Scientist: The surface our antibody Fv covers is a patch of helices and loops, with acidic, basic and hydrophobic side chains, on a helix-turn-helix protein from an unclassified Butyrivibrio.

The target sequence is: MTSKAYIDEIRRKVRRYRIELSITQTDMAEMTGLSLSFIKKFENGNSISAENLFKILIVLDLADMVNNSIPDLEKSPSAYIESQKNKTKQRAHKKSADRKTNFKWGDEQ

The starting design is: VH: QVQLVQSGAEVKKPGASVKVSCKAFGYNFTLLAIHWVRQAPGQGLEWVGWIAILLDETKYAQKFQGRVTMTRDTSISTAYMELSRLRSDDTAVYYCARRPFGSESDSLYVWGQGTMVTVSS VL: DIQMTQSPSSVSASVGDRVTIACRASQDIDDDLNWYQQRPGKAPQLLIYAADNLQSGVPSRFSGSGSGTDFTLTINSLQPEDFATYYCQQVSYAPYTFGGGTKLEIK

The predicted pose of the binder on its target:
């Protein structure tokens, strides 16, 4: 799915959420500090900055859900342990016949 | 029951600053922006700016950019407008106002009583 | 900023007359236009929102029309309490500018 396809899906979902919460476009403008024209144009397909999208998400009480869907790898105990292993591995690593040349892209199918 | 109550009249000299308060009653203060509108004696209405209370976002008319600051204190349901480097043509009644929640209208329905600011040498 | 041009700046009329006040926006504002009445010494009061919607409690002799850039407020059969100043305001694009006002005076 393209980046435009992702934002178009989010636009559609955010508009539905606004309507289901009985928040008018004018309410949204006044709660976010964005102009009414901006809200109308965004819902009609205009681009939006990430910061302005989050103003809308905060009003809809969706901002935490979006933020939490991106893992914070610095707080994971597993990520911390792997970070320490990587430091030890890098310190001990001697690149020559580095046998790790077949890490690929995580692209496989 | 919904009302906006403003601070009292002010007399200032040119070059000074004034800070007008607007205390909200009878609704959830964070749900609606506060608009500031002024009117010089014998003149028309002039939109100064607004503050979105929930997110603390402001927009000002170009004429006031760099001289006006709008703030709020949600703990006492009060909005403020501060105008600096006052000139004699800033003499006006300053109103705060809000619209009804849940309406498709962005119309200013509830108005404060107004605060007269007089700037004289 | 969107400029709002009101005309006329004043009008003299008699009780029972029909008065039309015009408001023109410098760019397309859809129907995002409000009309206010202001009596001397009082805060403005909303009459019409979204160009043609009468605010609750406003007499039916008031009506609004228009979209895009050209708007009108019409008062049919003027009453003594209608002698006041009238303002339009666009609310499509911040800053939400007012027209210059129209003073309606008793002839």
């Amino acid at each position: 799915m393209t980046s435009k396809a992702y934002i178009d899906e989010i636009r559609r979902k955010v508009r539905r959420y606004r309507i289901e919460l009985s928040i008018t476009q004018t309410d949204m403008a006044e709660m976010t500090g964005l102009s009414l024209s901006f809200i109308k144009k965004f819902e009609n397909g205009n681009s939006i900055s990430a910061e302005n999208l989050f103003k809308i998400l905060i009003v809809l009480d969706l901002a935490d859900m979006v933020n939490n869907s991106i893992p914070d790898l610095e707080k994971s105990p597993s990520a911390y342990i792997e970070s320490q292993k990587n430091k030890t591995k890098q310190r001990a690593h001697k690149k020559s016949a580095d046998r790790k040349t077949n890490f690929k892209w995580g692209d496989e199918q | 029951q919904v009302q906006l109550v403003q601070s009292g009249a002010e007399v200032k000299k040119p070059g000074a600053s004034v800070k007008v308060s607007c205390k909200a009653f009878g609704y959830n203060f964070t749900l609606l922006a506060i608009h500031w509108v002024r009117q010089a004696p014998g003149q028309g209405l002039e939109w100064v700016g607004w503050i979105a209370i929930l997110l603390d976002e402001t927009k000002y008319a170009q004429k006031f950019q760099g001289r006006v600051t709008m703030t709020r204190d949600t703990s006492i349901s009060t909005a403020y407008m501060e105008l600096s480097r006052l000139r004699s043509d800033d003499t006006a009644v300053y109103y705060c106002a809000r619209r009804p929640f849940g309406s498709e209208s962005d119309s200013l329905y509830v108005w404060g009583q107004g605060t007269m600011v007089t700037v004289s040498s | 900023d969107i400029q709002m041009t009101q005309s006329p700046s004043s009008v003299s009329a008699s009780v029972g007359d029909r008065v039309t006040i015009a408001c023109r926006a410098s760019q397309d504002i859809d129907d995002d236009l409000n009309w206010y009445q202001q009596r001397p010494g009082k805060a403005p009061q909303l009459l019409i929102y979204a160009a043609d919607n009468l605010q609750s409690g406003v007499p039916s002799r008031f009506s609004g029309s228009g979209s895009g850039t050209d708007f009108t407020l019409t008062i049919n059969s003027l009453q003594p309490e209608d002698f006041a100043t009238y303002y339009c305001q666009q609310v499509s694009y911040a800053p939400y500018t007012f027209g210059g006002g129209t003073k309606l005076e008793i002839k």

Colleague: All the structures and outcomes here are predictions, with no measured affinities behind them. Numbering runs sequentially along each chain. We'll mark binder residues as heavy or light, so unmarked residues belong to the target.

Scientist: The first candidate is light Ala94→Ser, where the alanine just grazes target Ser35. Is it better, worse or a tie?

Colleague: A predicted tie, so the start remains the working design. The serine also only grazes Ser35, while heavy Asp106 loses contact with Thr26. The added hydroxyl apparently finds nothing useful to do.

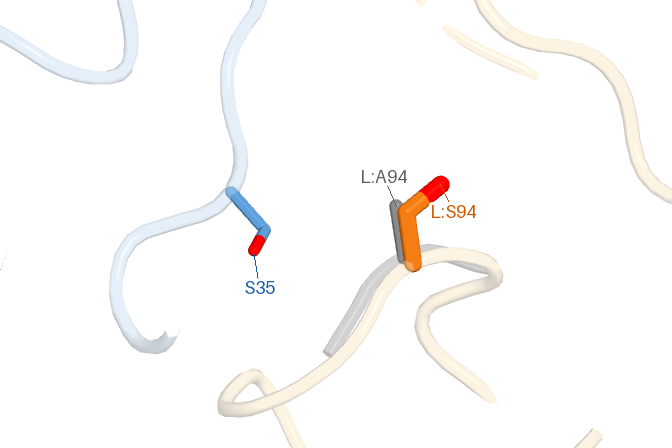
Light Ala94→Ser beside target Ser35, with the old binder laid onto the new pose, the old side chain gray, the new one orange and target residues blue. Here and below, any dashes link polar atoms that lie close in one sampled model; the text counts only contacts that most of the models share.

Scientist: Heavy Leu55 rests against Thr32, Lys55 and Ile58. With heavy Leu55→Gln, is binding tightened or loosened?

Colleague: Loosened, by the look of the prediction, so leucine stays. Glutamine hydrogen-bonds to the backbones of Met31 and Lys55 and still lies against Lys55 and Ile58, but no longer Thr32. Those bonds probably don't repay the cost of removing water from an amide on a partly hydrophobic patch.

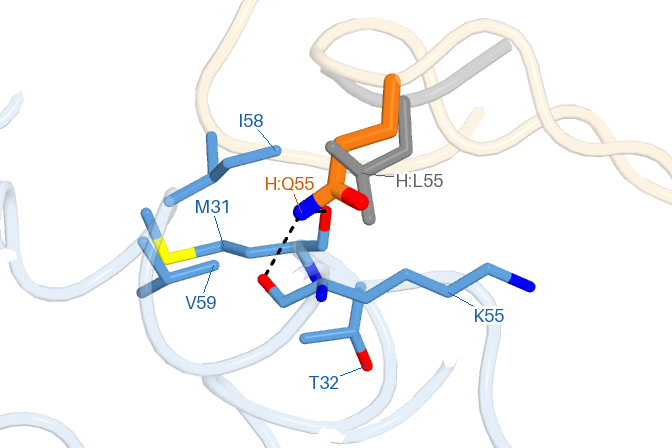
Heavy Leu55→Gln among target Met31, Thr32, Lys55, Ile58 and Val59, with the old binder laid onto the new pose.

Scientist: Heavy Ala33 sits against Glu30. Does heavy Ala33→Asn favour or disfavour binding?

Colleague: It strongly disfavours predicted binding, and we keep alanine. No reliable pose emerges, so I can't describe new contacts. The space beside Glu30 may be too tight for asparagine.

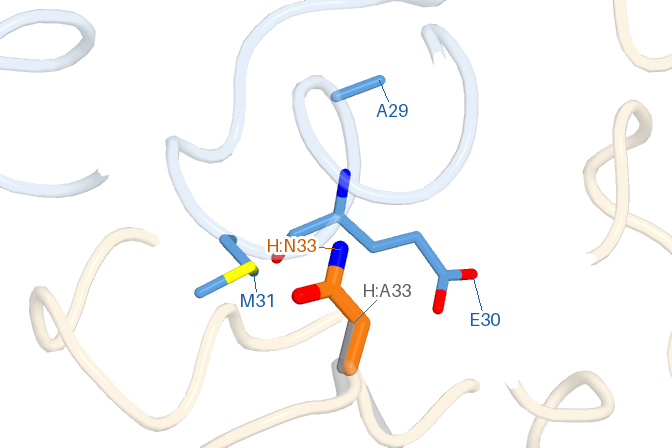
Heavy Ala33→Asn near target Ala29, Glu30 and Met31, with the variant laid onto the earlier design's pose.

Scientist: Heavy Leu108, in CDR-H3, has no stable contact with the target. How would you tag heavy Leu108→Gly?

Colleague: Better, as modelled, and it becomes the working design. Glycine has no stable contact either, but the pose shifts. Light Asp31 gains a salt bridge to Lys40, light Asp32 meets Leu36, and light Tyr93 hydrogen-bonds to Ser37. Heavy Arg99 loses its bridge to Glu30, and heavy Asp106 leaves Thr26. Less bulk or a freer backbone may let the Fv settle with its light chain better engaged.

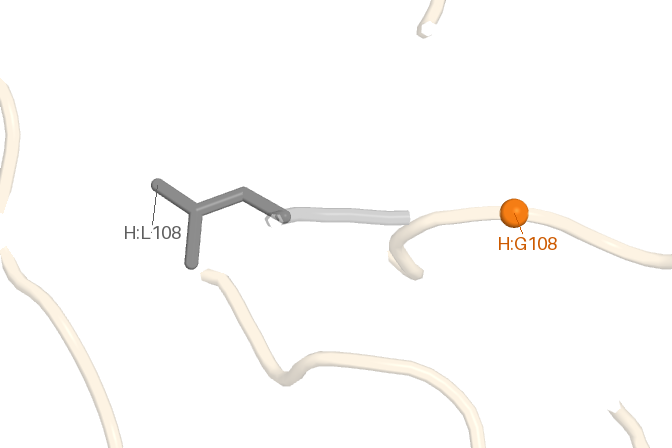
Heavy Leu108→Gly, with the old binder laid onto the new pose and no target residue close enough to draw.

Scientist: Heavy Ala52 skims the target from Glu30 to Gly33. Does heavy Ala52→Asn tighten or loosen binding?

Colleague: It's predicted to loosen it greatly, so we leave it out. Asparagine hydrogen-bonds to the Met31 backbone, and the pose moves. Heavy Arg99 regains its Glu30 bridge and light Asp30 engages Ser37, but heavy Trp50 loses its packing against Ala29 and Glu30, as does heavy Glu57 against Lys55. The larger residue probably pushes its neighbours out of place.

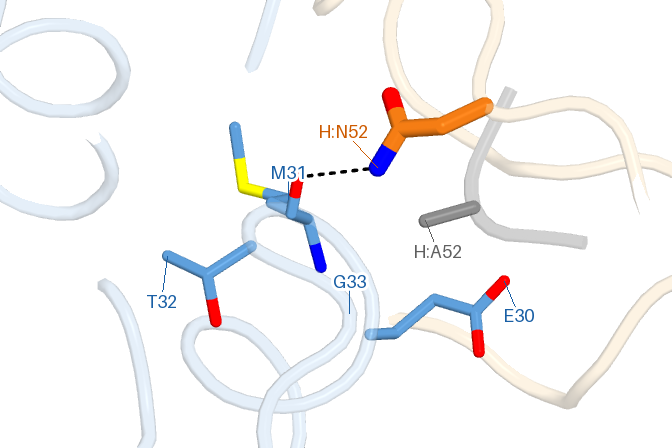
Heavy Ala52→Asn beside target Glu30, Met31, Thr32 and Gly33.

Scientist: Back to the leucine that lies on Thr32, Lys55 and Ile58. Is heavy Leu55→Trp favourable or unfavourable?

Colleague: Very unfavourable in the prediction, and leucine remains. The pose is too uncertain to read contacts from. Tryptophan is hydrophobic too, so I suspect that size and shape matter here as well as polarity.

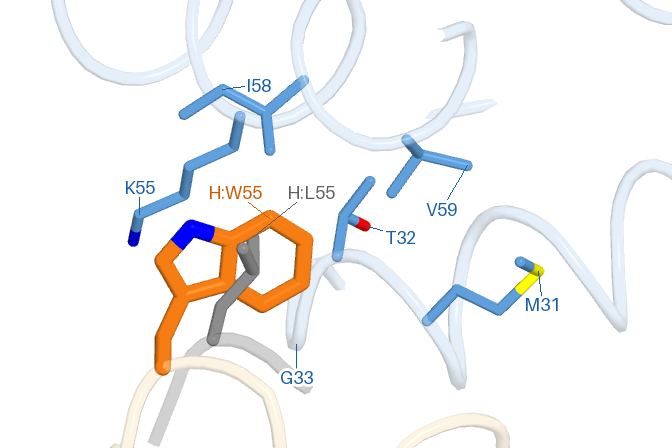
Heavy Leu55→Trp with target Met31, Thr32, Gly33, Lys55, Ile58 and Val59.

Scientist: Light Asp32 touches Leu36 and forms a salt bridge with Lys40. Is light Asp32→Gln better, worse or a tie?

Colleague: Far worse, as computed, so aspartate stays. Glutamine keeps the Leu36 contact but loses the bridge. Light Ala94 also loses a backbone hydrogen bond to Ser35, though heavy Arg99 bridges to Glu30. A neutral amide seems a poor substitute for a negative charge facing this lysine.

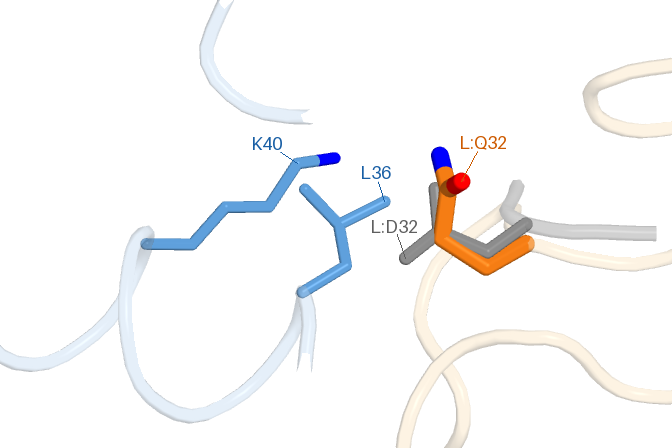
Light Asp32→Gln beside target Leu36 and Lys40.

Scientist: Heavy Ser107 makes no lasting target contact. With heavy Ser107→Gln, is binding tighter or looser?

Colleague: Tighter, going by the prediction, and the replacement joins heavy Gly108 in the working design. Glutamine makes no lasting contact itself, but light Tyr96 gains a hydrogen bond to the Leu36 backbone. The effect looks indirect, perhaps through how CDR-H3 sits against the light chain.

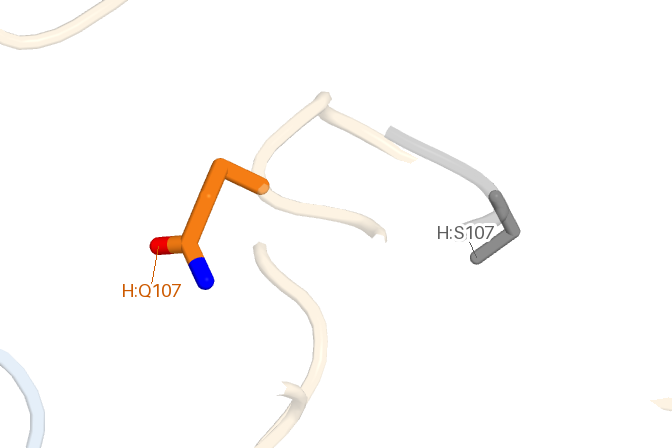
Heavy Ser107→Gln, with the old binder laid onto the new pose and no target residue within drawing range.

Scientist: In this working design, light Tyr93 only brushes Ser35. Does light Tyr93→Ser favour or disfavour binding?

Colleague: It disfavours modelled binding, so we keep tyrosine. Serine lightly touches Ser35 and Ser37, and light Ser92 gains a backbone hydrogen bond to Ser37. However, the bonds from light Ala94 to Ser35 and light Tyr96 to Leu36 disappear, along with heavy Leu32's contact with Glu30. The ring may help hold CDR-L3 in position.

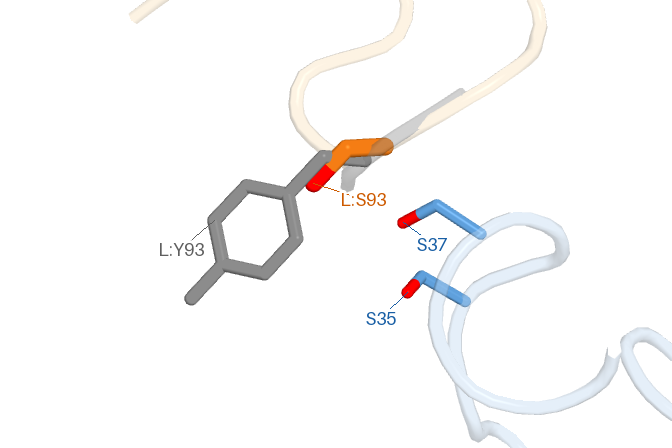
Light Tyr93→Ser near target Ser35 and Ser37.

Scientist: Nearby, light Pro95 has no consistent contact with the target. Which tag does light Pro95→Val get?

Colleague: A tie in the prediction, and proline stays. Valine has no consistent contact either. Heavy Leu31 meets Gly106, heavy Arg99 bridges to Glu30, and light Ala94 trades its Ser35 hydrogen bond for packing. Heavy Leu32 leaves Glu30, and light Tyr96 loses its Leu36 bond. The gains and losses may roughly cancel.

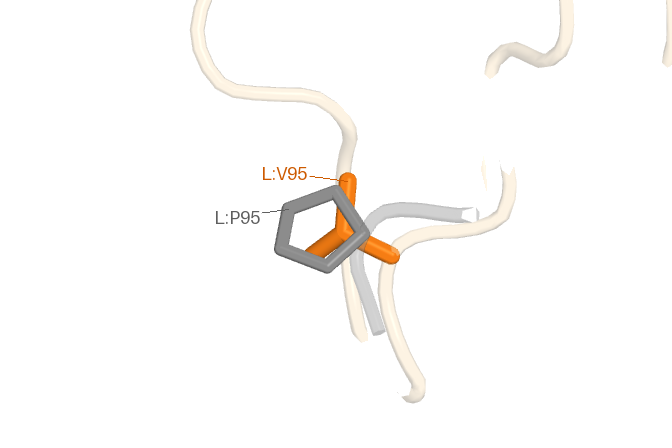
Light Pro95→Val, with no target residue near enough to show.

Scientist: Light Asp31 has a salt bridge to Lys40. Does light Asp31→Glu tighten or loosen binding?

Colleague: Seemingly neither, as modelled, so the working design is unchanged. Glutamate keeps the charge but holds no steady contact, and heavy Leu32 comes off Glu30. This particular bridge appears dispensable, at least while a negative charge remains nearby.

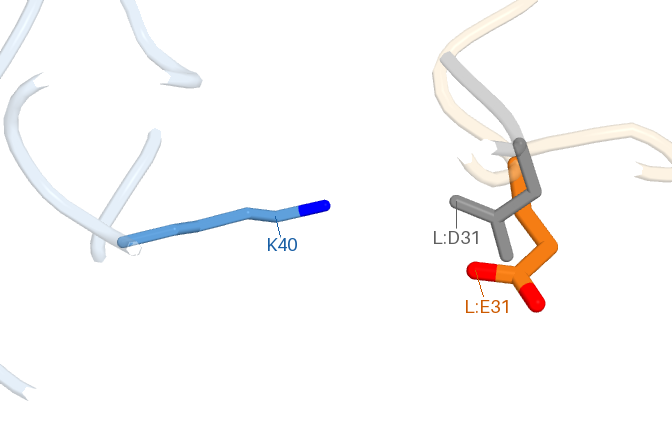
Light Asp31→Glu with target Lys40.

Scientist: Heavy Phe101 lies against Asp27. Does heavy Phe101→Leu work for binding or against it?

Colleague: Against it, the prediction says, and phenylalanine is retained. Leucine scarcely reaches Asp27. Heavy Arg99 gains a salt bridge to that aspartate, while light Tyr96 loses its Leu36 bond. The broad, flat ring probably covers this surface better than a smaller, branched side chain.

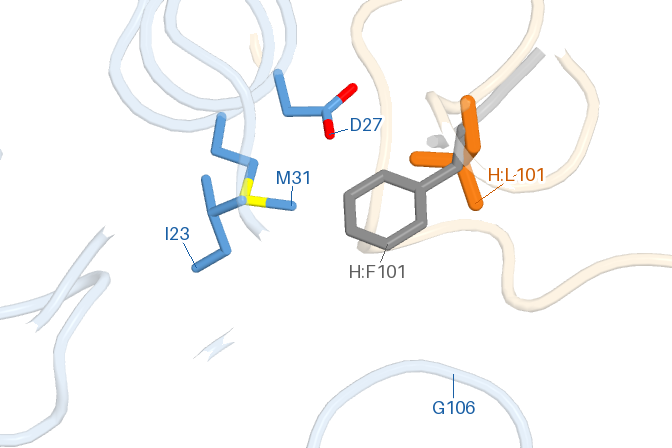
Heavy Phe101→Leu among target Ile23, Asp27, Met31 and Gly106.

Scientist: With heavy Gln107 now present, light Asp32 still pairs with Lys40. Is light Asp32→Gln better, worse or a tie here?

Colleague: Predicted to be far worse, so it isn't carried forward. Glutamine rests on Leu36 without the bridge, and light Asp31 loses its own bridge to Lys40. Light Ser92's backbone bond to Leu36 and heavy Leu32's contact with Glu30 go too, although heavy Arg99 pairs with Glu30. The same result in two backgrounds suggests that this charge anchors the light chain.

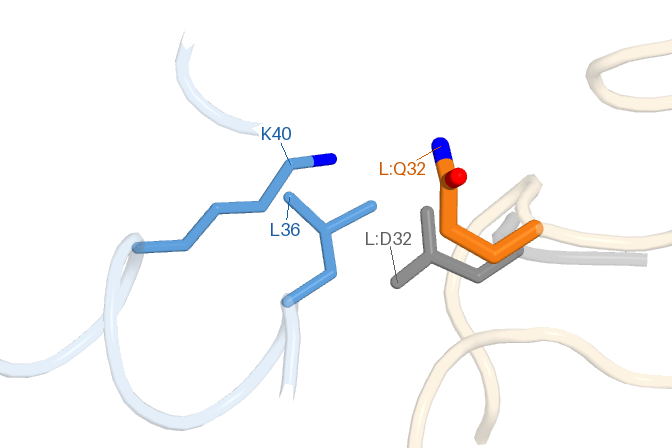
Light Asp32→Gln with target Leu36 and Lys40.

Scientist: What about heavy Ala52→His, at the alanine that grazes Glu30 through Gly33? Tighter or looser?

Colleague: Much looser in the prediction, with no trustworthy pose to inspect. Alanine stays. Both asparagine and histidine fare badly, which suggests there is little room where CDR-H2 passes over the target.

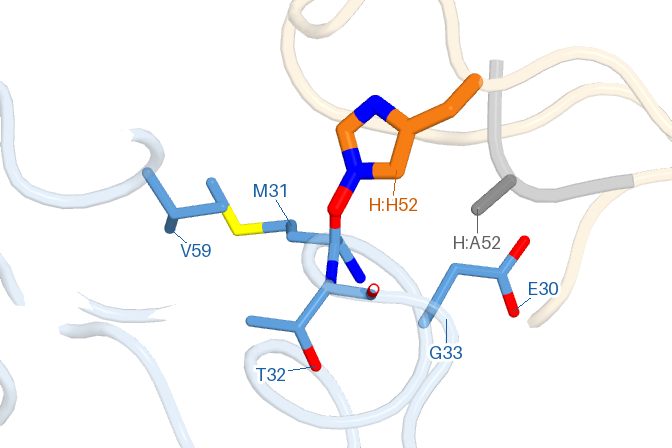
Heavy Ala52→His near target Glu30, Met31, Thr32, Gly33 and Val59.

Scientist: Heavy Leu55 still contacts Thr32, Lys55 and Ile58. Does heavy Leu55→Gln favour or disfavour binding in the present working design?

Colleague: It heavily disfavours computed binding, and we keep leucine. Glutamine lies against Lys55 and bonds to its backbone, but loses both Thr32 and Ile58. Heavy Leu32's contact with Glu30 and light Tyr96's bond to Leu36 also vanish. Losing the hydrophobic Ile58 contact may be why the penalty is larger this time.

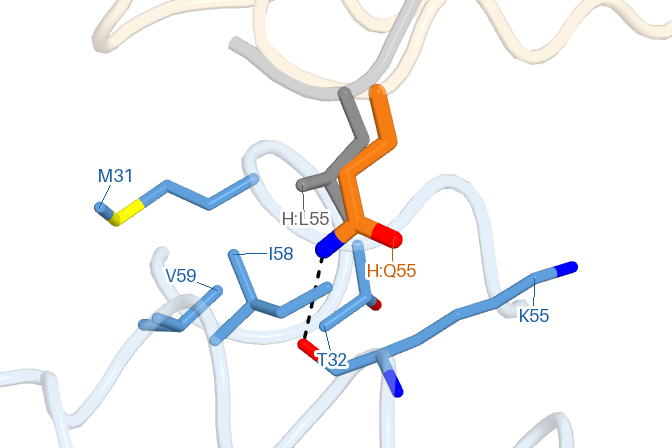
Heavy Leu55→Gln beside target Met31, Thr32, Lys55, Ile58 and Val59.

Scientist: Light Ala94 now makes a backbone hydrogen bond to Ser35. How do you tag light Ala94→Ser in this setting?

Colleague: Worse, as predicted, so alanine remains. Serine merely brushes Ser35, and light Tyr96 loses its Leu36 bond, though heavy Lys59 gains one to the Gly33 backbone. The same replacement ties in the starting design, perhaps because those light-chain bonds aren't there to lose.

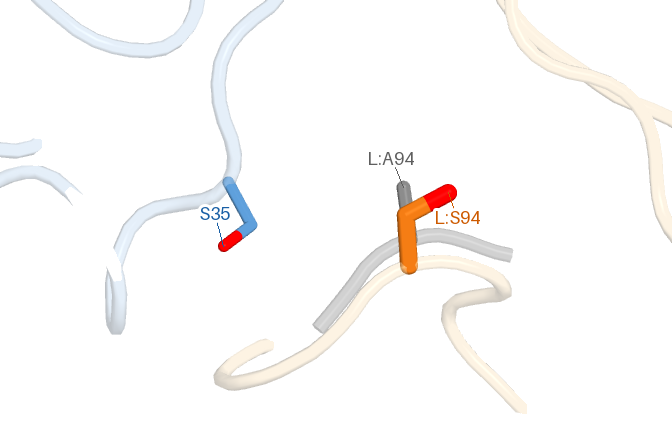
Light Ala94→Ser next to target Ser35.

Scientist: Heavy Pro100 makes only glancing contact with Asp27. With heavy Pro100→Lys, is binding tightened or loosened?

Colleague: Tightened, by the look of the model, and it enters the working design. Lysine also only grazes Asp27, with no salt bridge. The gains are in CDR-H1: heavy Asn28 hydrogen-bonds to the Lys104 backbone, heavy Leu31 meets Gly106, and heavy Leu32 meets Asp27. Releasing proline's backbone constraint may let the loops settle, and a positive charge may suit the acidic surroundings, but this candidate can't separate the two.

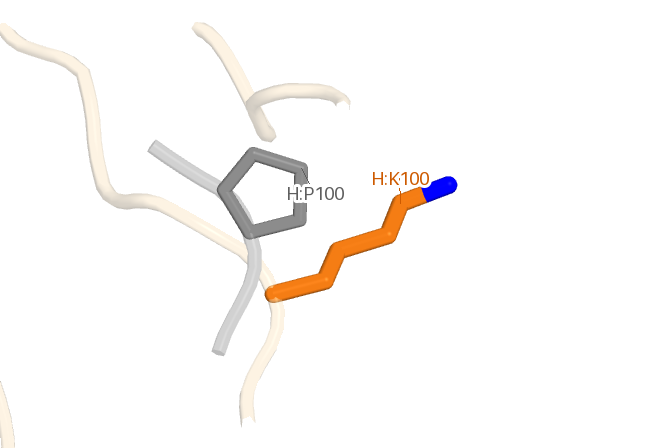
Heavy Pro100→Lys, with no target residue close enough to draw.

Scientist: Which design ranks best overall?

Colleague: The one carrying heavy Pro100→Lys/Ser107→Gln/Leu108→Gly. Its predicted binding is far better than the start's, and its interface is modelled with confidence.

Its sequence is: VH: QVQLVQSGAEVKKPGASVKVSCKAFGYNFTLLAIHWVRQAPGQGLEWVGWIAILLDETKYAQKFQGRVTMTRDTSISTAYMELSRLRSDDTAVYYCARRKFGSESDQGYVWGQGTMVTVSS VL: DIQMTQSPSSVSASVGDRVTIACRASQDIDDDLNWYQQRPGKAPQLLIYAADNLQSGVPSRFSGSGSGTDFTLTINSLQPEDFATYYCQQVSYAPYTFGGGTKLEIK

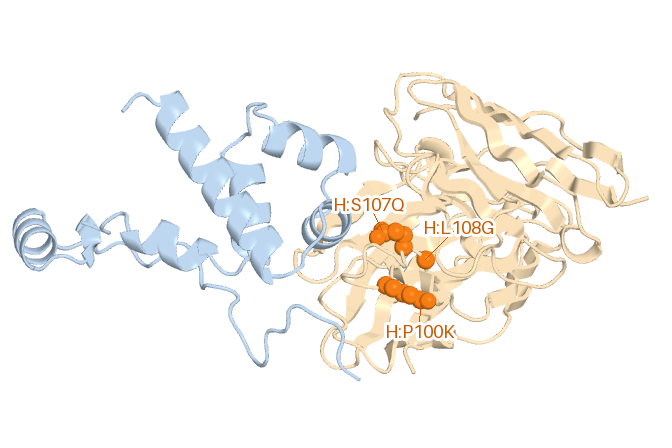
The whole final complex, with the target pale blue, the binder pale orange and the side chains that differ from the start as orange spheres.

Scientist: So what does this target want from a binder?

Colleague: The predictions favour negative charge facing Lys40, above all at light Asp32, while light position 31 accepts either acid. They favour a medium-sized hydrophobic residue, heavy Leu55, against Thr32, Lys55, Ile58 and Val59, and small residues at heavy Ala33 and heavy Ala52 near Glu30. Aromatic rings are preferred at heavy Phe101, over Ile23, Asp27, Trp105 and Gly106, and at light Tyr93, which with light Ala94 seems to support CDR-L3's hydrogen bonds along Ser35 to Ser37. Heavy His35, heavy Trp50 and heavy Arg99 also engage the Glu30 region, and heavy Glu57 pairs with Lys55, though no candidate tests them.

In CDR-H3, the predictions favour heavy Lys100, heavy Gln107 and heavy Gly108, which apparently help other residues meet the target. They argue against enlarging the two heavy-chain alanines, making heavy position 55 polar or very bulky, trimming the two tested rings, or neutralising light Asp32, even when a new hydrogen bond or salt bridge appears in exchange.